Design review of a nanobody against a bacterial transcriptional regulator

Target, a bacterial transcriptional regulator (possibly one domain of it): MVLTFPIPYSRSSMTTQFVTLEINLQESPAQLLQAIETGLRLSGEPLRWAITDVDLSRQKAIVEAIVIS

Starting binder, a 125-residue nanobody: QVQLQESGGGLVQAGGSLRLSCAASGGTRSIPTMGWFRQAPGKEREFVAASDVLFGSTYYADSVRGRFTISRDNAKNTVYLEMNSLKPEDTAVYYCAAIVTITSFGLGEENYDFWGQGTQVTVSS

This is the structural model for those sequences.
């Protein structure tokens, strides 16, 4: 007797990746959010991000994120 | 991990002044937001003031606006609270708090990652 399973769904091509970006500081929360999202979408679809550091000498926010590519 | 150390608390007469300091250590470059909360006996902890480096802004609770001034020395990762025209109702334990990881731009208590042990401020009449 042979047991068969449905063919597994082929989502193995979706990958999550950890990325780090440096984003220029902005004048408002809305502008900074837009800059972060725009920058992250160059790497994939953002699942989650956080600002984890600020480099004031270079005026950068350090963003760590998980993207789906 | 970030460690916060408050100093400057004490006993002061009504109408007097105090300056609180909070030094952060164990962090990396700049801490995005540092601020102050306070808890009076029998009351819930409440927001007092905050300073962020992302937008260069300062924020105050209505009860302290015009009397308290928050300032920051980014090179030292230190925040200060200058408290003037103190009233007996300002009596509380004052807590320094920091937002190190920003996932939203809110300043509610739930957004603060690290907390100091608190410093007592007592304002006698």
């Amino acid at each position: 007797m042979v047991l068969t399973f449905p063919i597994p769904y082929s989502r193995s091509s979706m990958t999550t990746q950890f990325v780090t970006l440096e984003i220029n500081l902005q004048e408002s929360p809305a502008q900074l959010l837009q800059a972060i999202e725009t920058g992250l979408r160059l790497s994939g679809e953002p699942l989650r991000w956080a600002i984890t550091d600020v480099d004031l000498s270079r005026q950068k926010a350090i963003v760590e994120a998980i993207v789906i590519s | 991990q970030v460690q916060l150390q408050e100093s400057g608390g004490g006993l002061v007469q009504a109408g007097g002044s105090l300056r609180l300091s909070c030094a952060a250590s164990g962090g990396t470059r700049s801490i995005p937001t540092m601020g102050w909360f306070r808890q009076a006996p029998g009351k819930e902890r409440e927001f007092v003031a905050a300073s962020d480096v992302l937008f260069g802004s300062t924020y105050y609770a209505d009860s302290v606006r015009g009397r308290f001034t928050i300032s920051r020395d980014n090179a030292k990762n230190t925040v200060y609270l200058e408290m003037n025209s103190l009233k007996p109702e300002d009596t509380a334990v004052y807590y320094c708090a920091a937002i190190v990881t920003i996932t939203s731009f809110g300043l509610g208590e739930e957004n603060y990652d690290f907390w100091g042990q608190g410093t007592q401020v007592t304002v006698s009449s």

The site on the target combines a strand running from W49 to V54, a helix carrying P29, L32 and L33, and loop residues including L25 to S28 and L56. The binder's CDR1 meets the acidic target residues D53 and D55, its CDR2 reaches from target L56 across to the helix, and its CDR3 contacts both strand and helix. Numbering is sequential along each chain and follows no antibody scheme. All structures and binding effects here are computed rather than measured. Each variant is built on the baseline, the best design so far, and substitutions always refer to the binder.

1. F55I+I102Y changes CDR2 and CDR3 together. Binder F55 rests against target S28, P29 and L32, while binder I102 lies against target I51 and shares a backbone hydrogen bond with it. Predicted binding is far weaker, and the starting design remains the baseline. The model finds no reliable placement for the variant, so contacts cannot show which substitution is responsible.

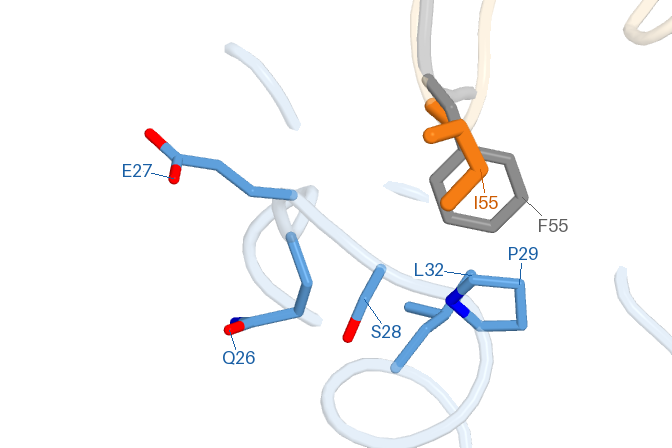
F55I near target Q26, E27, S28, P29 and L32, with the old side chain gray, the new one orange and target residues blue. Each close-up shows one of several predicted models, with close polar atoms joined by dashes; the text counts only contacts that most of the models share.

2. V53I+G56R alters CDR2, where V53 contacts target V54 and L56, and G56 has no consistent partner. The result is a predicted gain, and this variant becomes the baseline. Binder I53 keeps the same partners, and R56 grazes target Q59. Elsewhere, binder L54 trades target I51 for V54, binder F55 reaches target E27, and binder R29 loses its salt bridge to target D55. The larger isoleucine may cover the hydrophobic patch more fully, though its effect cannot be separated from the arginine's.

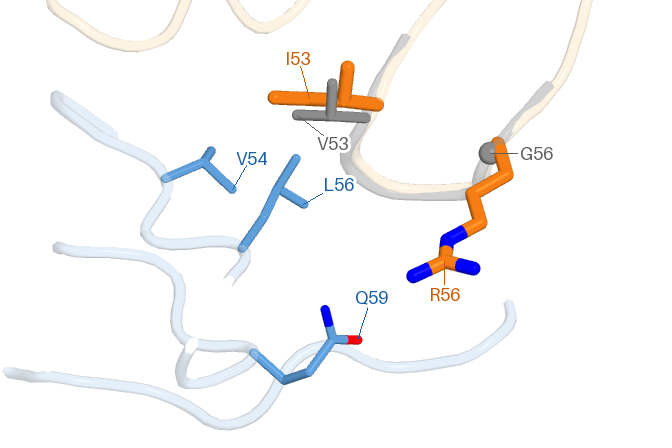
V53I+G56R beside target V54, L56 and Q59.

3. P32W+F105L replaces a CDR1 proline touching target V54 and a CDR3 phenylalanine touching target P29, L32 and I51. By the model, this variant is much less likely to bind, and it is dropped. Its binding geometry is uncertain. Tryptophan could crowd the strand, or leucine could be too small to bridge helix and strand.

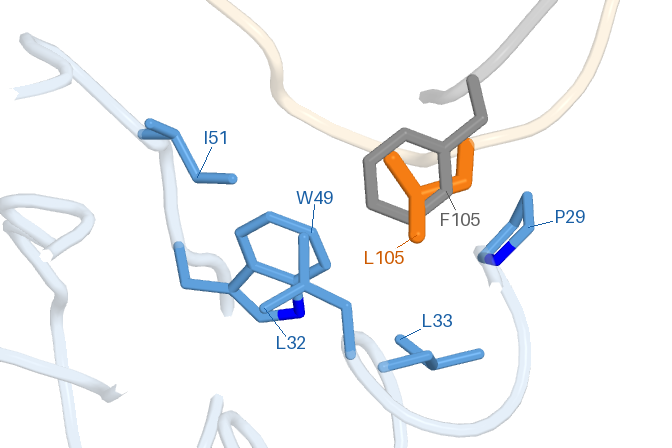
F105L among target P29, L32, L33, W49 and I51.

4. V100I+I102F enlarges two CDR3 residues: V100, which brushes target I51 and T52, and I102, which contacts target I51 and pairs with its backbone. The predicted loss is large, and the baseline stands. Both new residues keep those contacts, but binder L54 separates from target L32. Extra bulk in CDR3 may disturb how CDR2 sits, even with the backbone hydrogen bond intact.

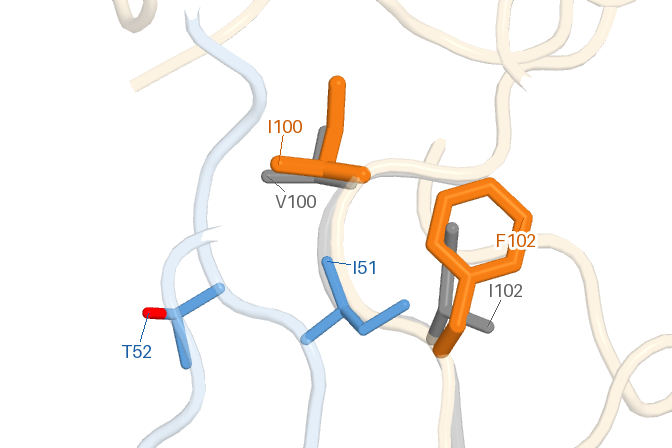
V100I+I102F next to target I51 and T52.

5. I53H+F105L acts at both ends of the site, where binder I53 meets target V54 and L56 and binder F105 meets target P29, L32 and I51. It underperforms badly in silico and is set aside. No dependable complex emerges. Histidine's polarity may suit the aliphatic patch poorly, and the missing phenyl ring may also matter.

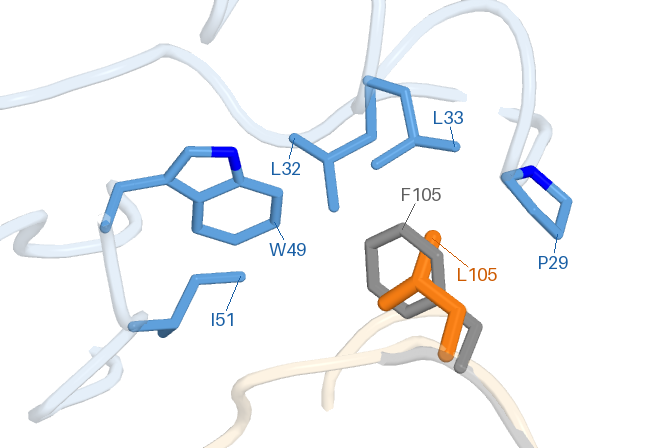
F105L with target P29, L32, L33, W49 and I51.

6. F55L+R56L puts adjacent leucines in CDR2. Binder F55 covers target E27, S28, P29 and L32, while R56 only just reaches target Q59. The variant is far inferior by the score, so neither substitution is kept. The model cannot place it with confidence. One possibility is that a flat ring fits the start of the helix better than a branched side chain does.

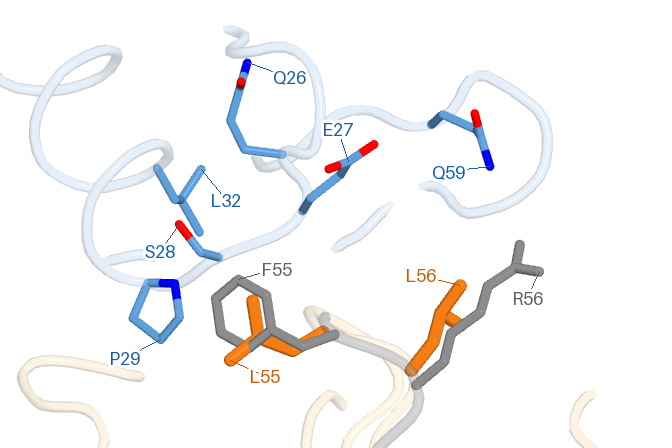
F55L+R56L near target Q26 to P29, L32 and Q59.

7. R56N+T103S shortens binder R56, at the edge of target Q59, and binder T103, which leans on target A50. Predicted binding is weaker, leaving the baseline unchanged. Binder N56 has no lasting contact and S103 only skims target W49 and A50, although binder L54 regains target I51. Losing threonine's methyl group, arginine's reach or both plausibly loosens the rim of the interface.

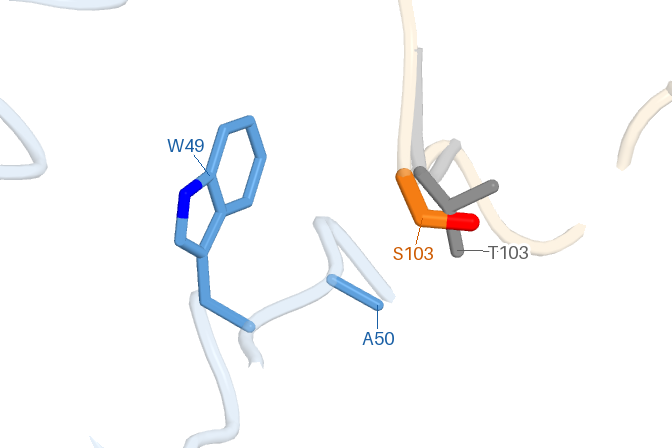
T103S beside target W49 and A50.

8. I53G+L54F removes the side chain that contacts target V54 and L56 and enlarges its neighbor, which contacts target L32 and V54. A large predicted loss follows, and the pair is discarded. The complex is too uncertain to read. Glycine may leave the patch uncovered and CDR2 more flexible, while phenylalanine may not fit the space that leucine occupies.

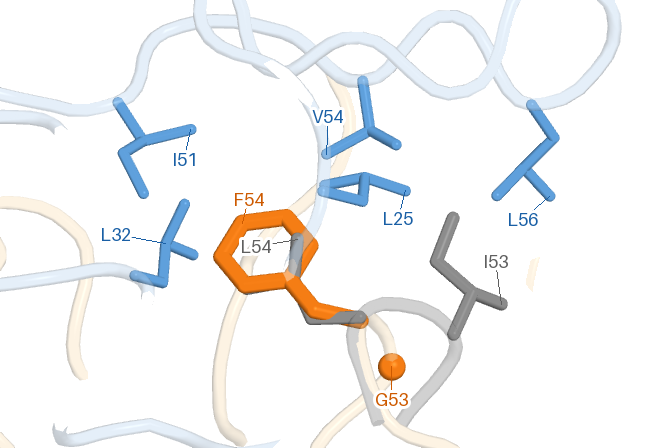
I53G+L54F with target L25, L32, I51, V54 and L56.

9. F55L+V100L exchanges the ring lying over target E27 to P29 and L32, along with the valine lightly touching target I51 and T52. The model rates this variant much less likely to bind, and the baseline holds. No trustworthy placement is found. The outcome echoes variant 6 and casts suspicion on F55L, without clearing V100L.

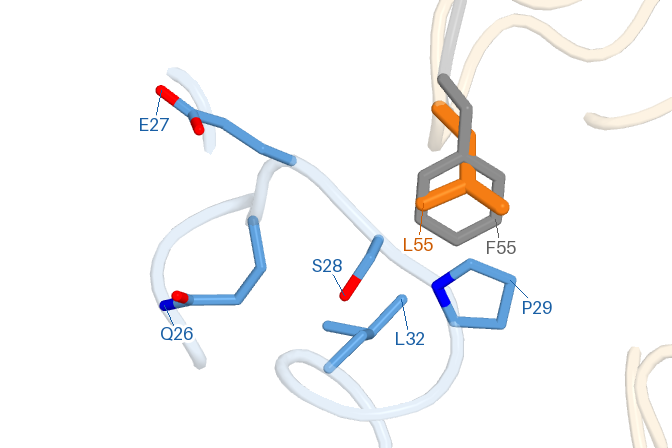
F55L against target Q26, E27, S28, P29 and L32.

10. I53A+V100R trims binder I53, which sits on target V54 and L56, and adds charge at binder V100, on the fringe of target I51 and T52. It is inferior by the score and is not retained. Binder A53 makes no stable contact, R100 grazes target I51, and binder L54 picks up target L25. Alanine is probably too short to cover the patch as isoleucine does.

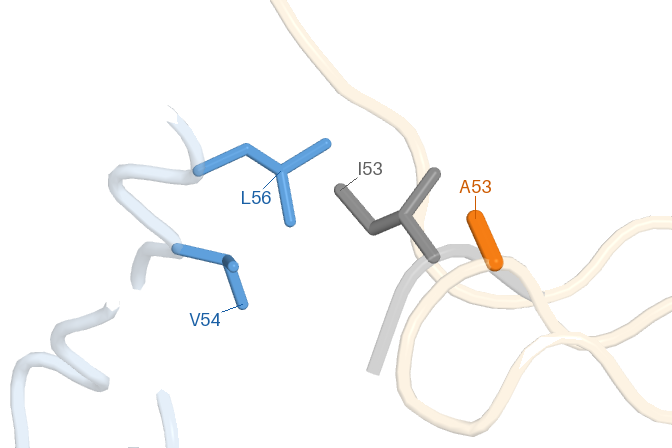
I53A near target V54 and L56.

11. I53T+L54Y introduces hydroxyl groups where binder I53 touches target V54 and L56 and binder L54 touches target L32 and V54. Predicted binding is much weaker, and the baseline stays. The model settles on no clear arrangement. Burying polar groups against aliphatic side chains could be costly, as could tyrosine's size.

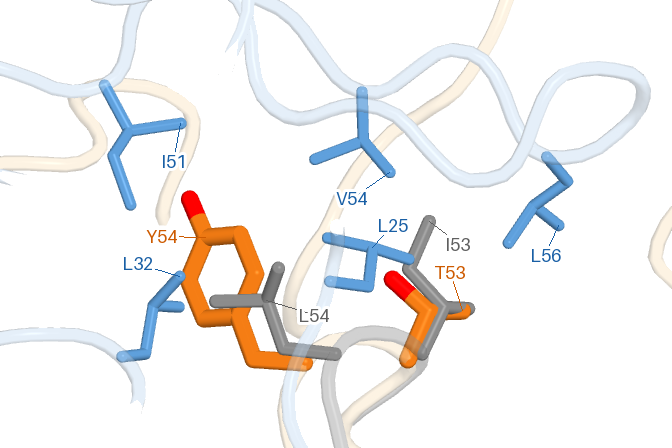
I53T+L54Y laid onto the baseline's pose, with target L25, L32, I51, V54 and L56.

12. I53A+F105L shrinks the isoleucine facing target V54 and L56 and the phenylalanine facing target P29, L32 and I51. The variant underperforms by a wide margin in silico and is dropped. Binder A53 retains only target L56, while L105 contacts target P29 and L33 and loses L32 and I51. Binder L54 also shifts from target L32 to L25. The loss is larger than in variant 10, which shares I53A, suggesting that the ring's span from helix to strand matters.

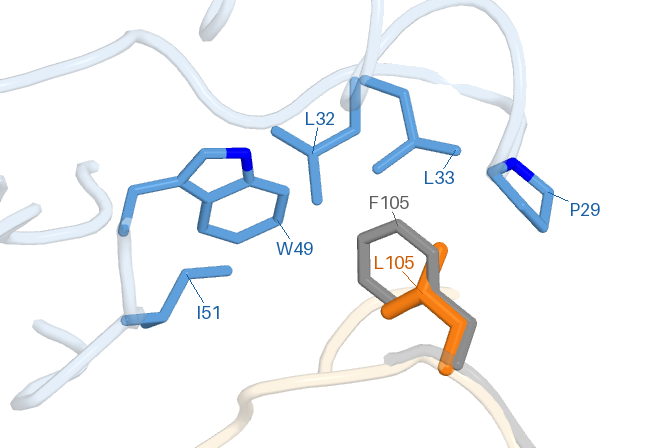
F105L alongside target P29, L32, L33, W49 and I51.

13. I53A+T103P changes the binder residues that contact target V54 and L56 and target A50, respectively. The predicted loss is large, and neither substitution carries forward. There is no reliable structure to explain it. Proline restricts the backbone and might distort the neighboring hydrogen bond to target I51, adding to any cost of the alanine.

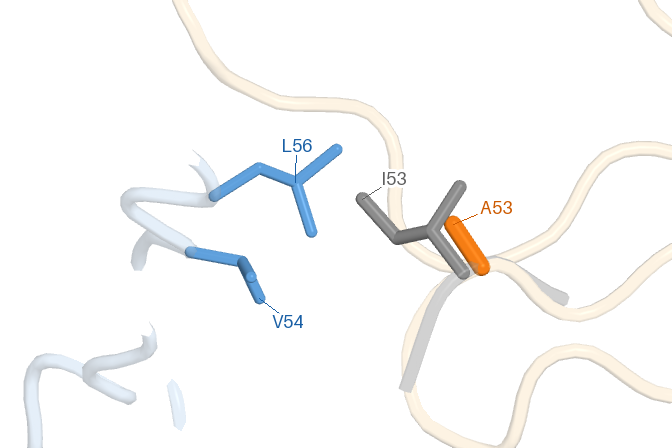
I53A laid onto the baseline's pose, with target V54 and L56.

14. T101K+T103I replaces two CDR3 threonines, the first skimming target A50, I51 and T52 and the second resting on target A50. By the model, the variant is less likely to bind, so the baseline is kept. Both new side chains lie against target A50, and the contacts do not explain the loss.

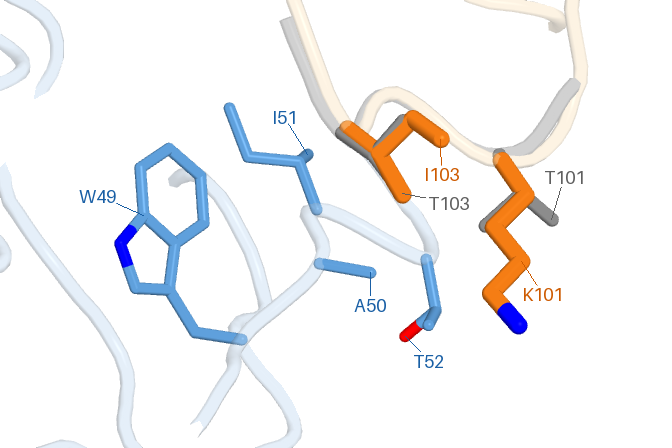
T101K+T103I along target W49, A50, I51 and T52.

15. L54I+F55M reshapes two hydrophobic CDR2 residues. Binder L54 contacts target L32 and V54, and binder F55 contacts target E27 to P29 and L32. This pair is far inferior by the score and is set aside. Its placement is unresolved, but the result suggests that this surface needs particular shapes as well as hydrophobicity.

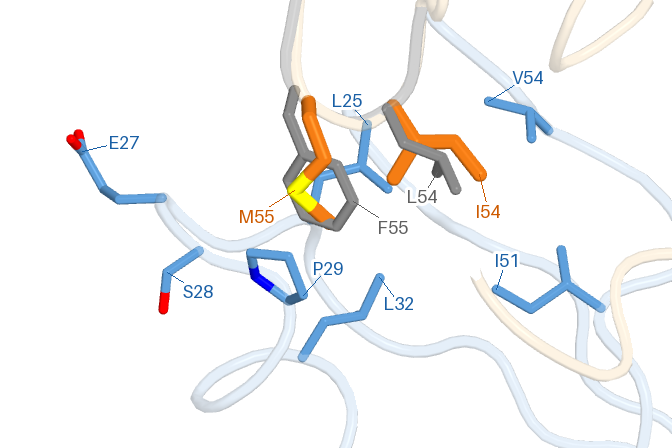
L54I+F55M with target L25, E27, S28, P29, L32, I51 and V54.

16. I102V+Y112F shortens the residue paired with target I51 and removes the hydroxyl from binder Y112, which has no regular target contact. Predicted binding is stronger, and both substitutions enter the baseline. Binder V102 keeps the contact and backbone hydrogen bond with target I51, and F112 stays off the interface. Binder L54 moves from target L32 and V54 to I51, and binder F55 releases target E27. Valine may sit more easily against the strand, though an indirect effect of F112 is also possible.

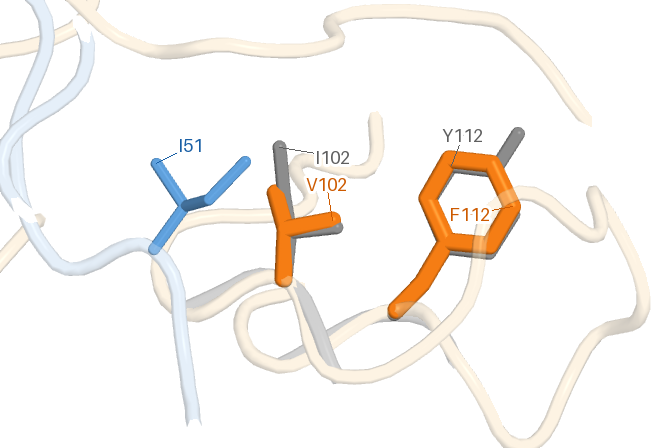
I102V+Y112F shown with target I51.

17. I53N+R56N places asparagines where binder I53 contacts target V54 and L56 and where binder R56, in this baseline, hydrogen bonds to target Q59. The variant is much less likely to bind, by the model, and is discarded. Binder N53 touches only target L56, and N56 loses the hydrogen bond. New contacts from binder S30 to target L56 and binder P32 to target V54 apparently cannot make up for that bond and the reduced hydrophobic cover.

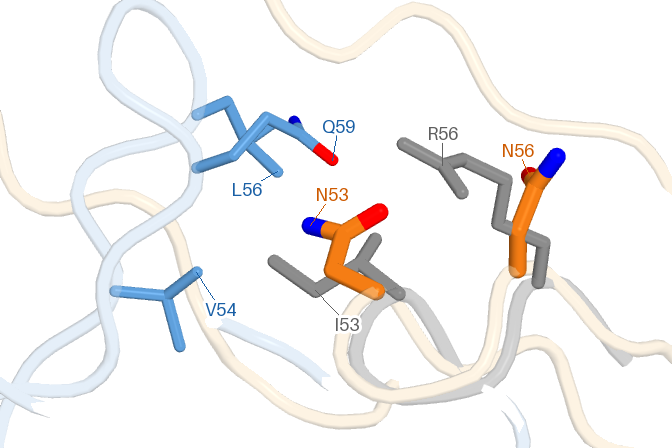
I53N+R56N near target V54, L56 and Q59.

18. P32I+N111Q replaces the CDR1 proline, which now only brushes target V54, and a CDR3 asparagine with no persistent target contact. It outperforms the baseline in silico and takes its place. Binder I32 nestles against target I51 and V54, while Q111 remains without a partner. Binder R29 gains contacts with target T52 and D53, including a hydrogen bond to the T52 backbone. Better coverage of the strand by isoleucine is the likeliest reason, although N111Q may contribute.

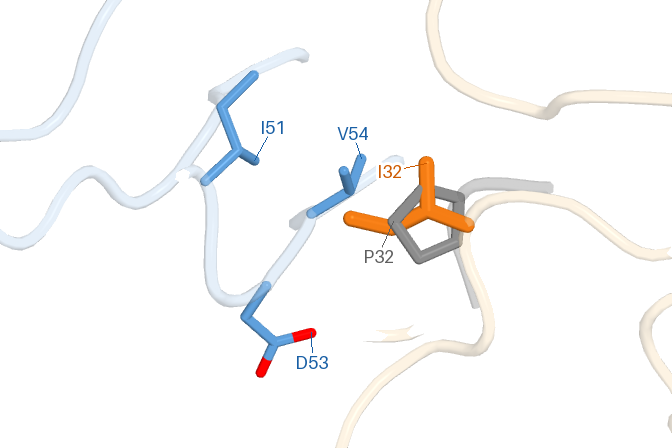
P32I beside target I51, D53 and V54.

The best design overall is variant 18, which carries P32I+V53I+G56R+I102V+N111Q+Y112F. Its predicted binding is far stronger than the starting design's, and its interface is modelled with confidence.

Final sequence: QVQLQESGGGLVQAGGSLRLSCAASGGTRSIITMGWFRQAPGKEREFVAASDILFRSTYYADSVRGRFTISRDNAKNTVYLEMNSLKPEDTAVYYCAAIVTVTSFGLGEEQFDFWGQGTQVTVSS

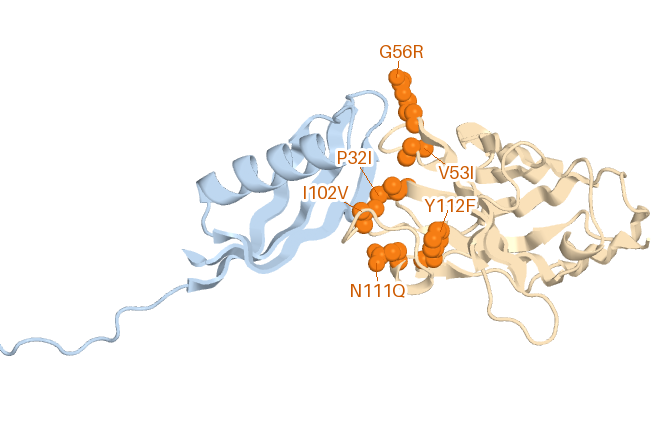
The whole final complex, with the target pale blue, the binder pale orange and side chains that differ from the start as orange spheres.

The predictions favor a binder that covers the hydrophobic surface between the target's helix and strand while hydrogen bonding along that strand. Because substitutions come in pairs, the preference at each position is an inference. On the helix side, the model favors phenylalanine at binder positions 55 and 105, both over target P29 and L32, with the latter extending to target W49 and I51. Toward the strand it favors aliphatic side chains: binder I32 on target I51 and V54, binder I53 on target V54 and L56, and binder L54 between target L32 and I51.

The favored hydrogen bonds come from a compact binder V102, paired with the backbone of target I51, and from CDR1, where binder R29 bonds to the backbone of target T52 and binder S30 to target D53 and the V54 backbone. Binder R56 is worth keeping provisionally, since every variant replacing it shows a predicted loss, though it is not a main contact in the final complex. The predictions argue against small or polar residues at binder position 53, aromatic bulk at 32, 54 or 102, and removing the ring at 55 or 105. None of the replacements tried at binder V100, T101 or T103 comes with a predicted gain.